Student: What surface does this nanobody cover on its target, a bacterial polymerase nucleotidyl transferase domain-containing protein?

Target: MLYTSDTSRQIENIANLLADELNPERIILFGSYAWGVPAKDSDLDLLVIVPESDLKPTRRAIKAHRCLIGIPVAVDILVRTKAEVERAKTIPSSLIKKIVEKGKIIF

Starting nanobody: EVQLVESGGGLVQTGDSLRLSCAASGSLSGADWMAWFRQAPGKQRELVARVTGSGSTFYADFAKVRFTISRDTAKQTVYLQMSSLRPEDTAVYYCAVDKGDDLYWGQGTQVTVSS

Backbone model:
């Protein structure tokens, strides 16, 4: 996608921080940074796919955002298990289905 | 449940080294990560370095060469070794620990680097 080299490095740093904490199977970039032209104040939109989790989805998101405290990029993070992603893919017009099919794999 | 106390800050000259310490008053066992942050006047708090429970480390770009985070599990202490200090490193340095449902912060230690 079309964004600066500084943005590319920050996306890599974010992916590394999330990977170290969450041990994901995959991280997928979506939204304007993947499909469009990001505005100056656009958030990075990330889907983090983990094999399994004992946490409710809201708790997973809190832990993911805590990994990124002090990073000067605003992010929105969805954390889903592989099973949850497979179920979401069976739903017409699912956002998760769109992300998996059209998003940019960054981990 | 965890209280954090930073120490080791002070006034130093450009080029000096300092070692910051963060002593925990509870167990760091089971912590997801421990980290150092800094905040200069008028700026947002920024990550300096992080170590996970498994031992993986991350460093901000400005810190990668000059700073080292480490942990002494026996002493329940997290360290930040800072070398080749510059005036732009002047800030309050904070320790943080993410454990369980809570994120714990220390009160900070001032580092001032004169030219």
């Amino acid at each position: 996608m079309l964004y600066t080299s500084d943005t590319s490095r920050q996306i890599e740093n974010i992916a590394n921080l999330l990977a170290d904490e969450l041990n994901p199977e995959r991280i997928i970039l979506f939204g304007s940074y993947a499909w469009g032209v990001p505005a100056k104040d656009s958030d990075l939109d990330l889907l983090v796919i983990v094999p399994e989790s004992d946490l409710k989805p809201t708790r997973r998101a809190i832990k993911a955002h805590r990994c990124l405290i002090g990073i000067p990029v605003a992010v929105d993070i969805l954390v889903r298990t592989k099973a949850e992603v497979e179920r979401a893919k069976t739903i017409p017009s699912s956002l998760i289905k769109k992300i998996v099919e059209k998003g940019k794999i960054i981990f | 449940e965890v209280q954090l106390v930073e120490s080791g800050g002070g006034l130093v000259q450009t080029g000096d080294s300092l070692r910051l310490s963060c002593a925990a008053s509870g167990s760091l066992s089971g912590a997801d990560w421990m980290a150092w942050f800094r905040q200069a006047p008028g700026k947002q708090r920024e990550l300096v370095a992080r170590v996970t429970g498994s031992g993986s480390t991350f460093y901000a770009d400005f810190a990668k060469v000059r700073f080292t985070i480490s942990r002494d599990t026996a002493k329940q202490t997290v360290y930040l070794q800072m070398s080749s200090l510059r005036p732009e490193d002047t800030a309050v340095y904070y320790c943080a620990v993410d454990k369980g449902d809570d994120l714990y912060w220390g009160q900070g230690t001032q580092v001032t680097v004169s030219s």

Tutor: It covers two helical stretches and a loop, where charged side chains flank the target's hydrophobic Leu17 and Ile69. Numbering is sequential along each chain, not an antibody scheme. All structures and binding effects here are computed and would need experimental confirmation.

Student: The starting nanobody is our baseline. What about mutating its Ser56 to Arg, Phe58 to Tyr and Asp102 to Leu? On the target, Ser56 touches Asp20, Phe58 meets Asn13 and Leu17, and Asp102 grazes Arg66.

Tutor: Predicted binding is greatly reduced. No reliable pose emerges, so no single mutation can be blamed.

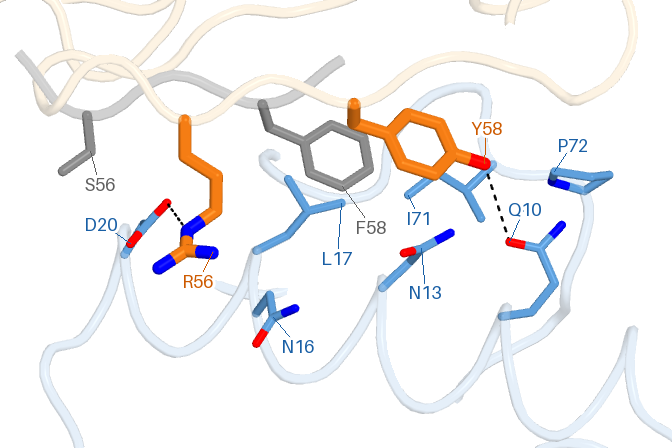
Phe58 to Tyr and Ser56 to Arg near target Asn13, Leu17 and Asp20, with old side chains gray, new ones orange and target residues blue. Here and below, any dashes link polar atoms that lie close in one sampled model; a bond that most other predictions lack is treated as absent in the text.

Student: And Asp32 to Glu, Thr52 to Lys and Leu103 to Ile? Asp32 pairs with target Lys63 beside the like-charged Glu21. Thr52 brushes target Asp20 and Glu21, and Leu103 skims Arg66 and Ile69.

Tutor: This variant is predicted to bind more weakly. Lys52 gains a salt bridge to target Glu21 and Ile103 meets Arg66, but Glu32 loses Lys63 while staying near Glu21, which may outweigh the gains.

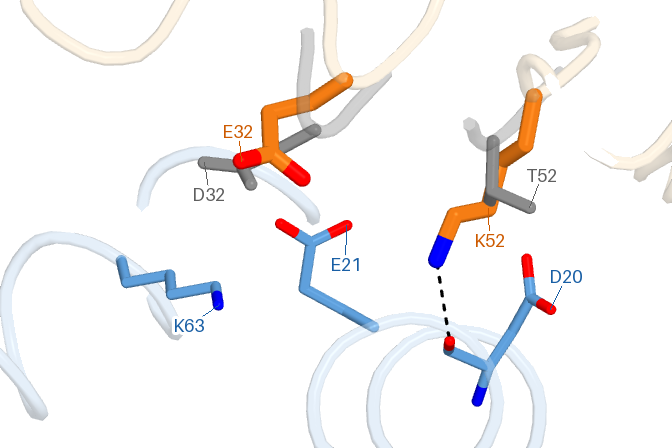
Asp32 to Glu and Thr52 to Lys near target Asp20, Glu21 and Lys63.

Student: Suppose Asp32 to Glu accompanies Arg50 to His and Phe58 to Val? Arg50 lies against target Leu17 and hydrogen-bonds to the backbone there and at Cys67.

Tutor: The predicted effect is strongly negative. Without a dependable pose, the cause is unclear.

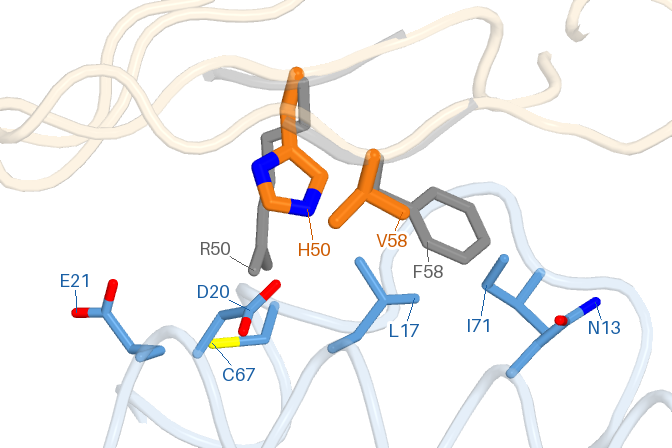
Arg50 to His and Phe58 to Val, overlaid on the baseline pose near target Leu17 and Cys67.

Student: What about just Asp32 to Glu and Leu103 to Ile, at the positions facing target Lys63 and Arg66?

Tutor: Predicted binding is reduced. Ile103 meets target Arg66, but the binder's Glu32 and Asp98 both lose Lys63, a plausible cost. The earlier decline evidently does not require Lys52.

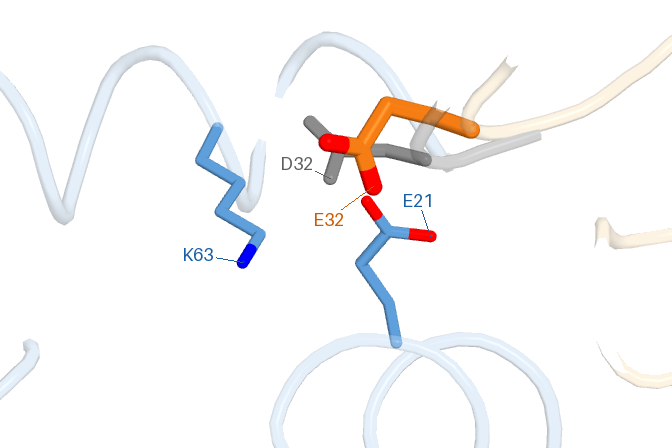
Asp32 to Glu near target Glu21 and Lys63.

Student: How about Phe58 to Val with Asp98 to Leu? Phe58 rests on target Asn13 and Leu17, and Asp98 forms salt bridges with Lys63 and Arg66.

Tutor: The variant is predicted to bind more tightly and becomes the baseline. The pose shifts: Val58 sits against target Asn16, Leu17 and Asp20, while Leu98 and the binder's Trp33 cover Ile69. The binder's Asp32 leaves target Glu21 and Lys63 for Arg66. Hydrophobic burial and less repulsion may explain this, though neither mutation is isolated.

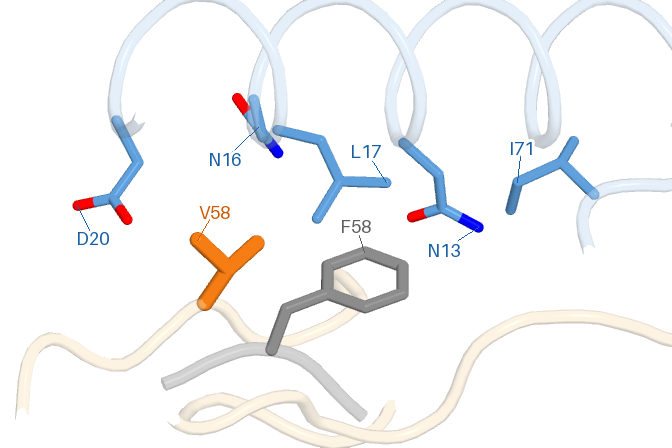
Phe58 to Val near target Asn16, Leu17 and Asp20.

Student: Then Thr52 to Leu, Val58 to Ser and Asp101 to Tyr? Thr52 hardly reaches target Asp20, Val58 covers Leu17, and Asp101 pairs with Arg66.

Tutor: Predicted binding is sharply reduced, and the pose is uncertain. Giving up both hydrophobic packing and a charge pair could be responsible.

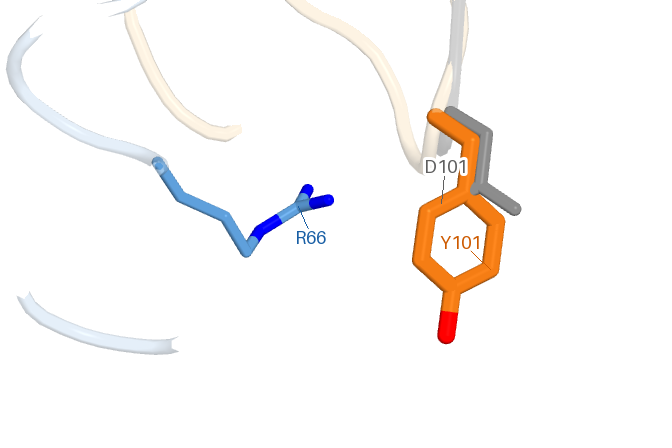
Asp101 to Tyr, overlaid on the baseline pose near target Arg66.

Student: What of Arg50 to Tyr, Ser56 to Ile and Leu98 to Ile? Arg50 now pairs with target Asp20 and Glu21, Ser56 hydrogen-bonds to Asp20, and Leu98 touches Ile69.

Tutor: It is predicted to bind far more weakly, with no trustworthy pose. The target's acidic patch may be left short of polar partners.

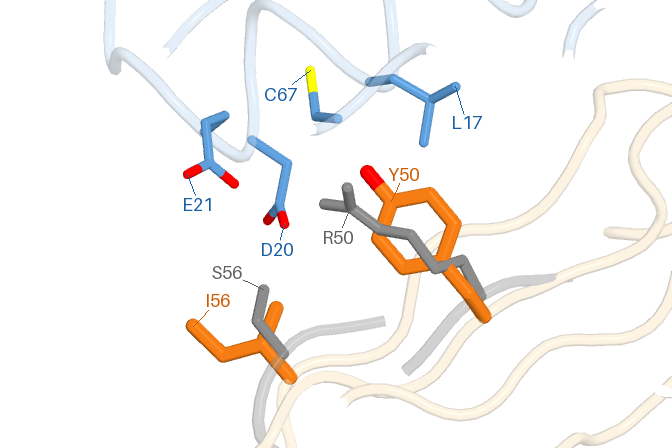
Arg50 to Tyr and Ser56 to Ile, overlaid on the baseline pose near target Asp20 and Glu21.

Student: And Ala31 to Val with Asp101 to Tyr? Ala31 has no lasting contact, whereas Asp101 pairs with target Arg66.

Tutor: The predicted effect is large and negative. Val31 stays clear of the target, and Tyr101 merely leans on Arg66. The lost salt bridge is the likelier cause.

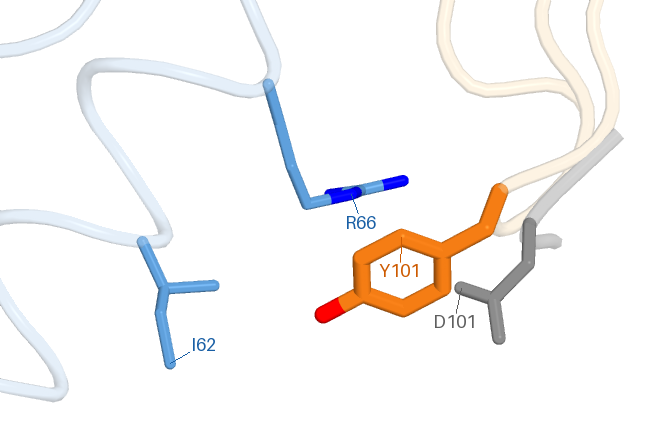
Asp101 to Tyr near target Ile62 and Arg66.

Student: What do Asp32 to Glu, Thr52 to Lys and Leu103 to Ile do on this baseline? Here Asp32 pairs with target Arg66, Thr52 grazes Asp20, and Leu103 touches Ile69.

Tutor: Predicted binding is improved, making this the baseline. Lys52 forms salt bridges with target Asp20 and Glu21. Glu32 keeps Arg66, despite nearing Glu21, and Ile103 keeps Ile69. The same trio fares differently here, perhaps because the shifted pose lets it add charge pairs without sacrificing one.

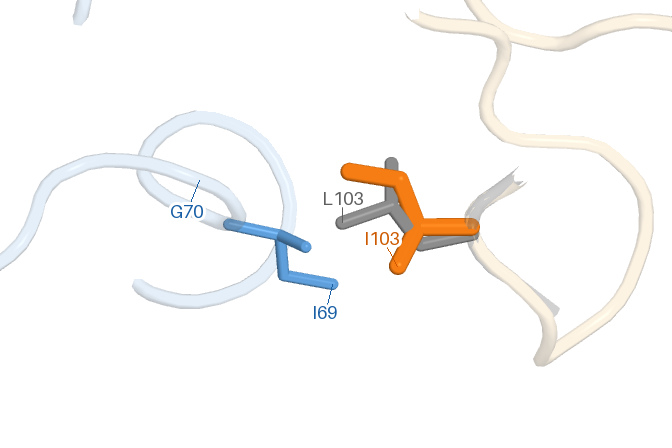
Leu103 to Ile near target Ile69 and Gly70.

Student: Next, Ser56 to Val, Gly100 to Thr and Ile103 to Val? Ser56 hydrogen-bonds to target Asp20, Gly100's backbone bonds to Arg66, and Ile103 meets Ile69.

Tutor: Predicted binding is much reduced. Val103 retains target Ile69, but Val56 cannot hydrogen-bond through its side chain, and Thr100 loses contact. The binder's Trp33 also loses its bond to Arg66's backbone. These polar losses probably matter.

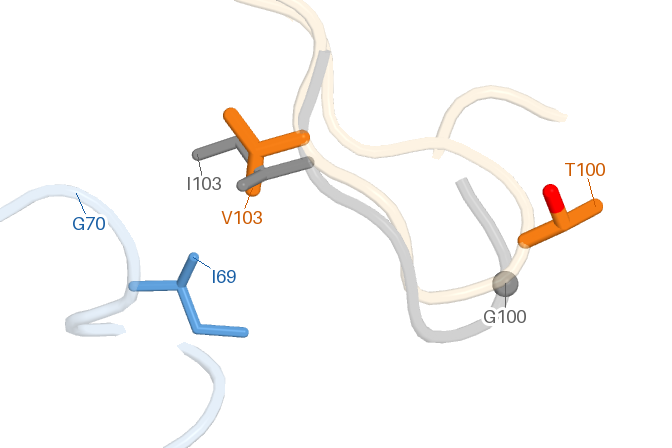
Ile103 to Val and Gly100 to Thr near target Ile69 and Gly70.

Student: What about Arg50 to Val, Gly100 to Arg and Asp101 to Glu? Arg50 contacts target Leu17, Asp20, Glu21 and Cys67, while the other two hold Arg66.

Tutor: The predicted effect is heavily negative, and no convincing pose appears. An arginine placed near target Arg66 might repel it.

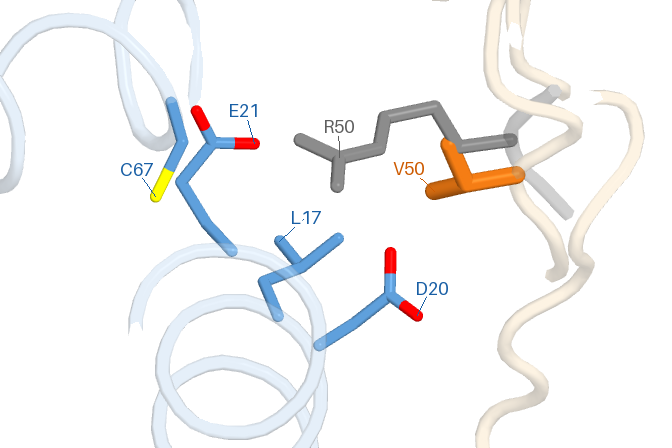
Arg50 to Val near target Leu17, Asp20, Glu21 and Cys67.

Student: And Glu32 to Asp with Trp33 to Asp? Glu32 pairs with target Arg66, and Trp33 bonds to that residue's backbone while covering Ile69.

Tutor: This one is predicted to bind much more weakly, with its placement unresolved. Earlier baselines accommodate Asp32, so I suspect the exchange of a large aromatic ring for a charge beside hydrophobic Ile69.

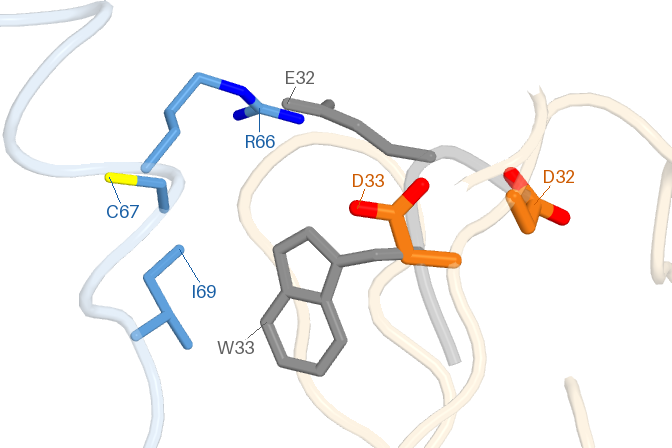
Trp33 to Asp and Glu32 to Asp, overlaid on the baseline pose near target Arg66 and Ile69.

Student: How about Glu32 to Thr, Arg50 to Asn and Val58 to Phe? The originals face target Arg66, the Asp20 and Glu21 pair, and Leu17, respectively.

Tutor: Predicted binding is severely reduced. The pose is too uncertain to separate lost charges from added bulk.

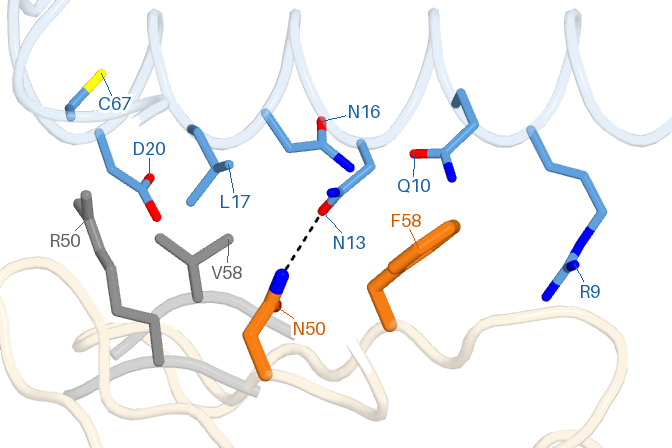
Arg50 to Asn and Val58 to Phe near target Asn16, Leu17 and Asp20.

Student: Suppose we take Glu32 to Ser, Asp101 to Tyr and Ile103 to Val? Both acids pair with target Arg66, and Ile103 touches Ile69.

Tutor: The predicted effect is negative. Ser32 hydrogen-bonds to target Arg66, Tyr101 scarcely reaches it, and Val103 stays on Ile69. Neutral contacts seem a poor substitute for those salt bridges.

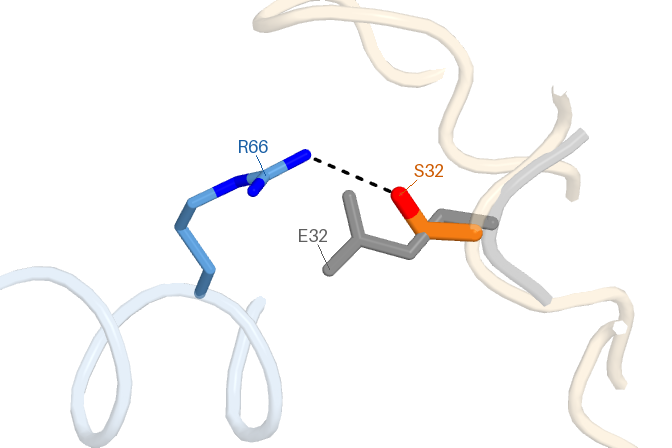
Glu32 to Ser near target Arg66.

Student: What about Ala31 to Val, Arg50 to His and Lys99 to Ala? Only Arg50 has steady contacts, with target Leu17, Asp20, Glu21 and Cys67.

Tutor: Predicted binding is improved, and this variant takes over as baseline. His50 keeps only target Leu17, Val31 and Ala99 make no steady contact, and the binder's Leu98 gains Arg66. The contacts do not readily explain the gain, though Lys52, still serving the acidic patch, may make Arg50 dispensable.

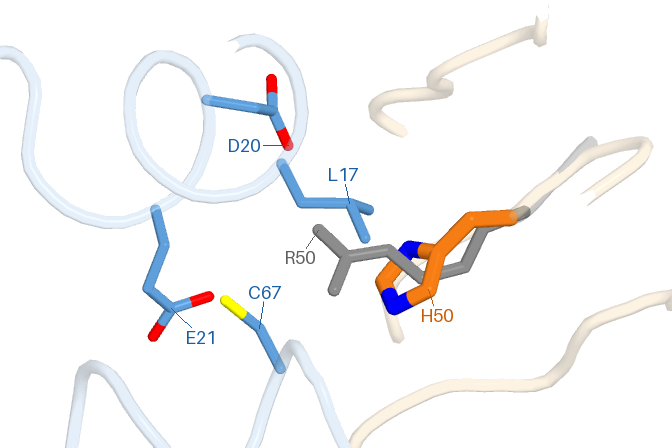
Arg50 to His near target Leu17, Asp20, Glu21 and Cys67.

Student: Then His50 to Ile and Tyr59 to Ser? His50 rests on target Leu17, and Tyr59 brushes Asn16.

Tutor: It is predicted to bind far more weakly, without a settled pose. Isoleucine may fit poorly, or Tyr59 may support the nanobody's own structure.

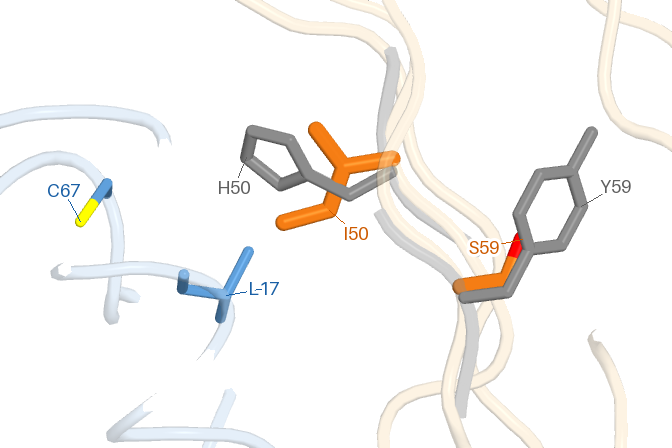
His50 to Ile and Tyr59 to Ser, overlaid on the baseline pose near target Leu17 and Cys67.

Student: What if Glu32 to Asp, His50 to Arg and Val58 to Phe restore the starting residues? Glu32 holds target Arg66, and the others share Leu17.

Tutor: Predicted binding is greatly reduced. Asp32 keeps target Arg66, Arg50 regains Asp20, Glu21 and Cys67, and Phe58 touches what valine does. However, the binder's Lys52 loses its salt bridge to Asp20, and framework contacts with target Gln10 and Asn13 are lost. The bulkier pair may disturb the fit.

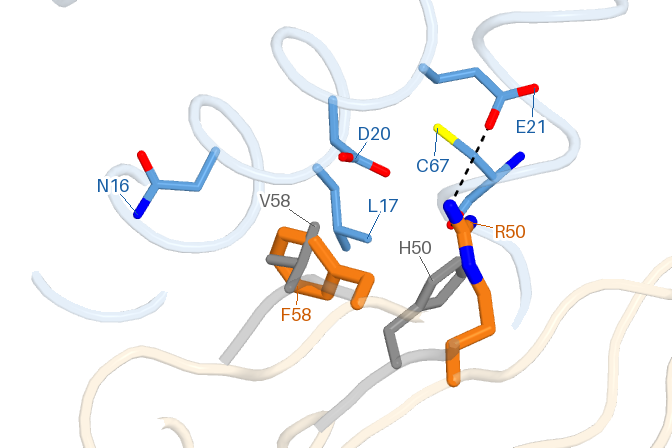
Val58 to Phe and His50 to Arg near target Leu17, Asp20 and Glu21.

Student: And Glu32 to Pro, Lys52 to Tyr and Ser56 to Gly? Glu32 pairs with target Arg66, Lys52 with Asp20 and Glu21, and Ser56 bonds to Asp20.

Tutor: The predicted effect is strongly negative, with no credible pose. Removing partners from both charged patches is a likely reason.

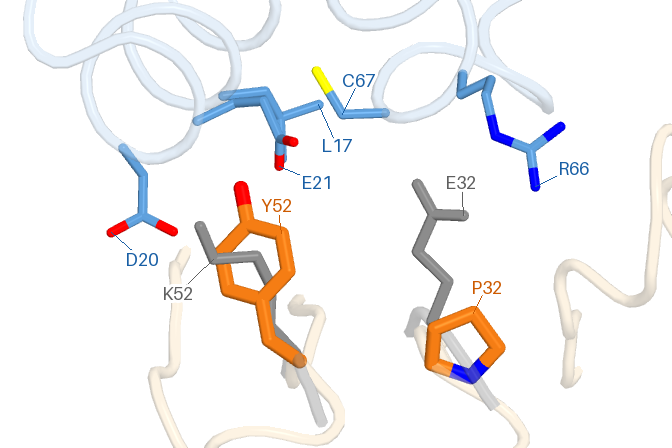
Lys52 to Tyr and Glu32 to Pro, overlaid on the baseline pose near target Asp20, Glu21 and Arg66.

Student: How about Glu32 to Ile, Asp101 to Glu and Ile103 to Leu? The acids flank target Arg66, and Ile103 meets Ile69.

Tutor: Predicted binding is reduced. Leu103 keeps target Ile69, but Ile32 only rests against Arg66, Glu101 loses contact, and the binder's Gly100 loses its backbone bond. Reach apparently matters as well as charge.

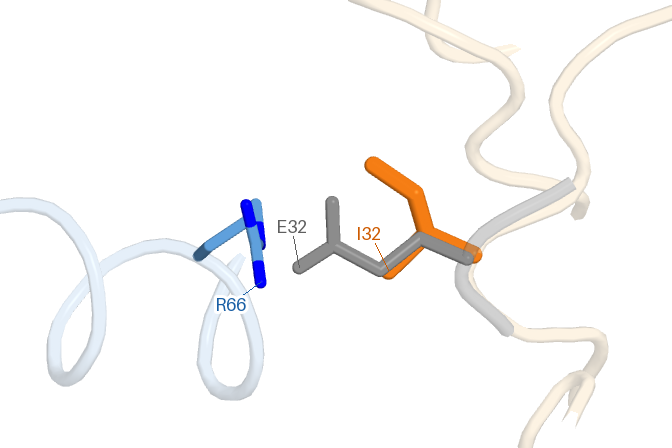
Glu32 to Ile near target Arg66.

Student: Which design comes out best overall?

Tutor: The baseline carrying Val31, Glu32, His50, Lys52, Val58, Leu98, Ala99 and Ile103. It is predicted to bind far more tightly than the start, with a confidently modelled interface.

Final nanobody: EVQLVESGGGLVQTGDSLRLSCAASGSLSGVEWMAWFRQAPGKQRELVAHVKGSGSTVYADFAKVRFTISRDTAKQTVYLQMSSLRPEDTAVYYCAVLAGDDIYWGQGTQVTVSS

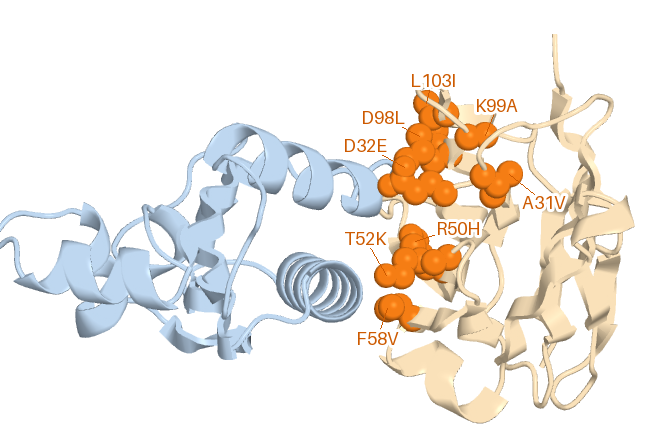
The final complex, with the target pale blue, the binder pale orange and side chains that differ from the start as orange spheres.

Student: So what does this target want from a binder?

Tutor: The predictions favor hydrophobic cover for target Ile69, supplied by Trp33, Leu98 and Ile103, and for Leu17, supplied by Leu47, His50 and a compact Val58. Target Arg66 suits acids at binder positions 32 and 101, particularly aspartate at 101, plus Gly100's backbone. Target Asp20 and Glu21 suit a positive Lys52, with Ser56 hydrogen-bonding to Asp20. The framework's Lys43, Gln44 and Glu46 add polar contacts with target Asp6, Gln10 and Arg9.

They disfavor stripping the acids from around Arg66, putting a charge in place of Trp33, losing Ser56's hydroxyl, or restoring bulk at 50 and 58 together. Because these mutations come in groups, each preference is an inference, and it may hold only in this pose.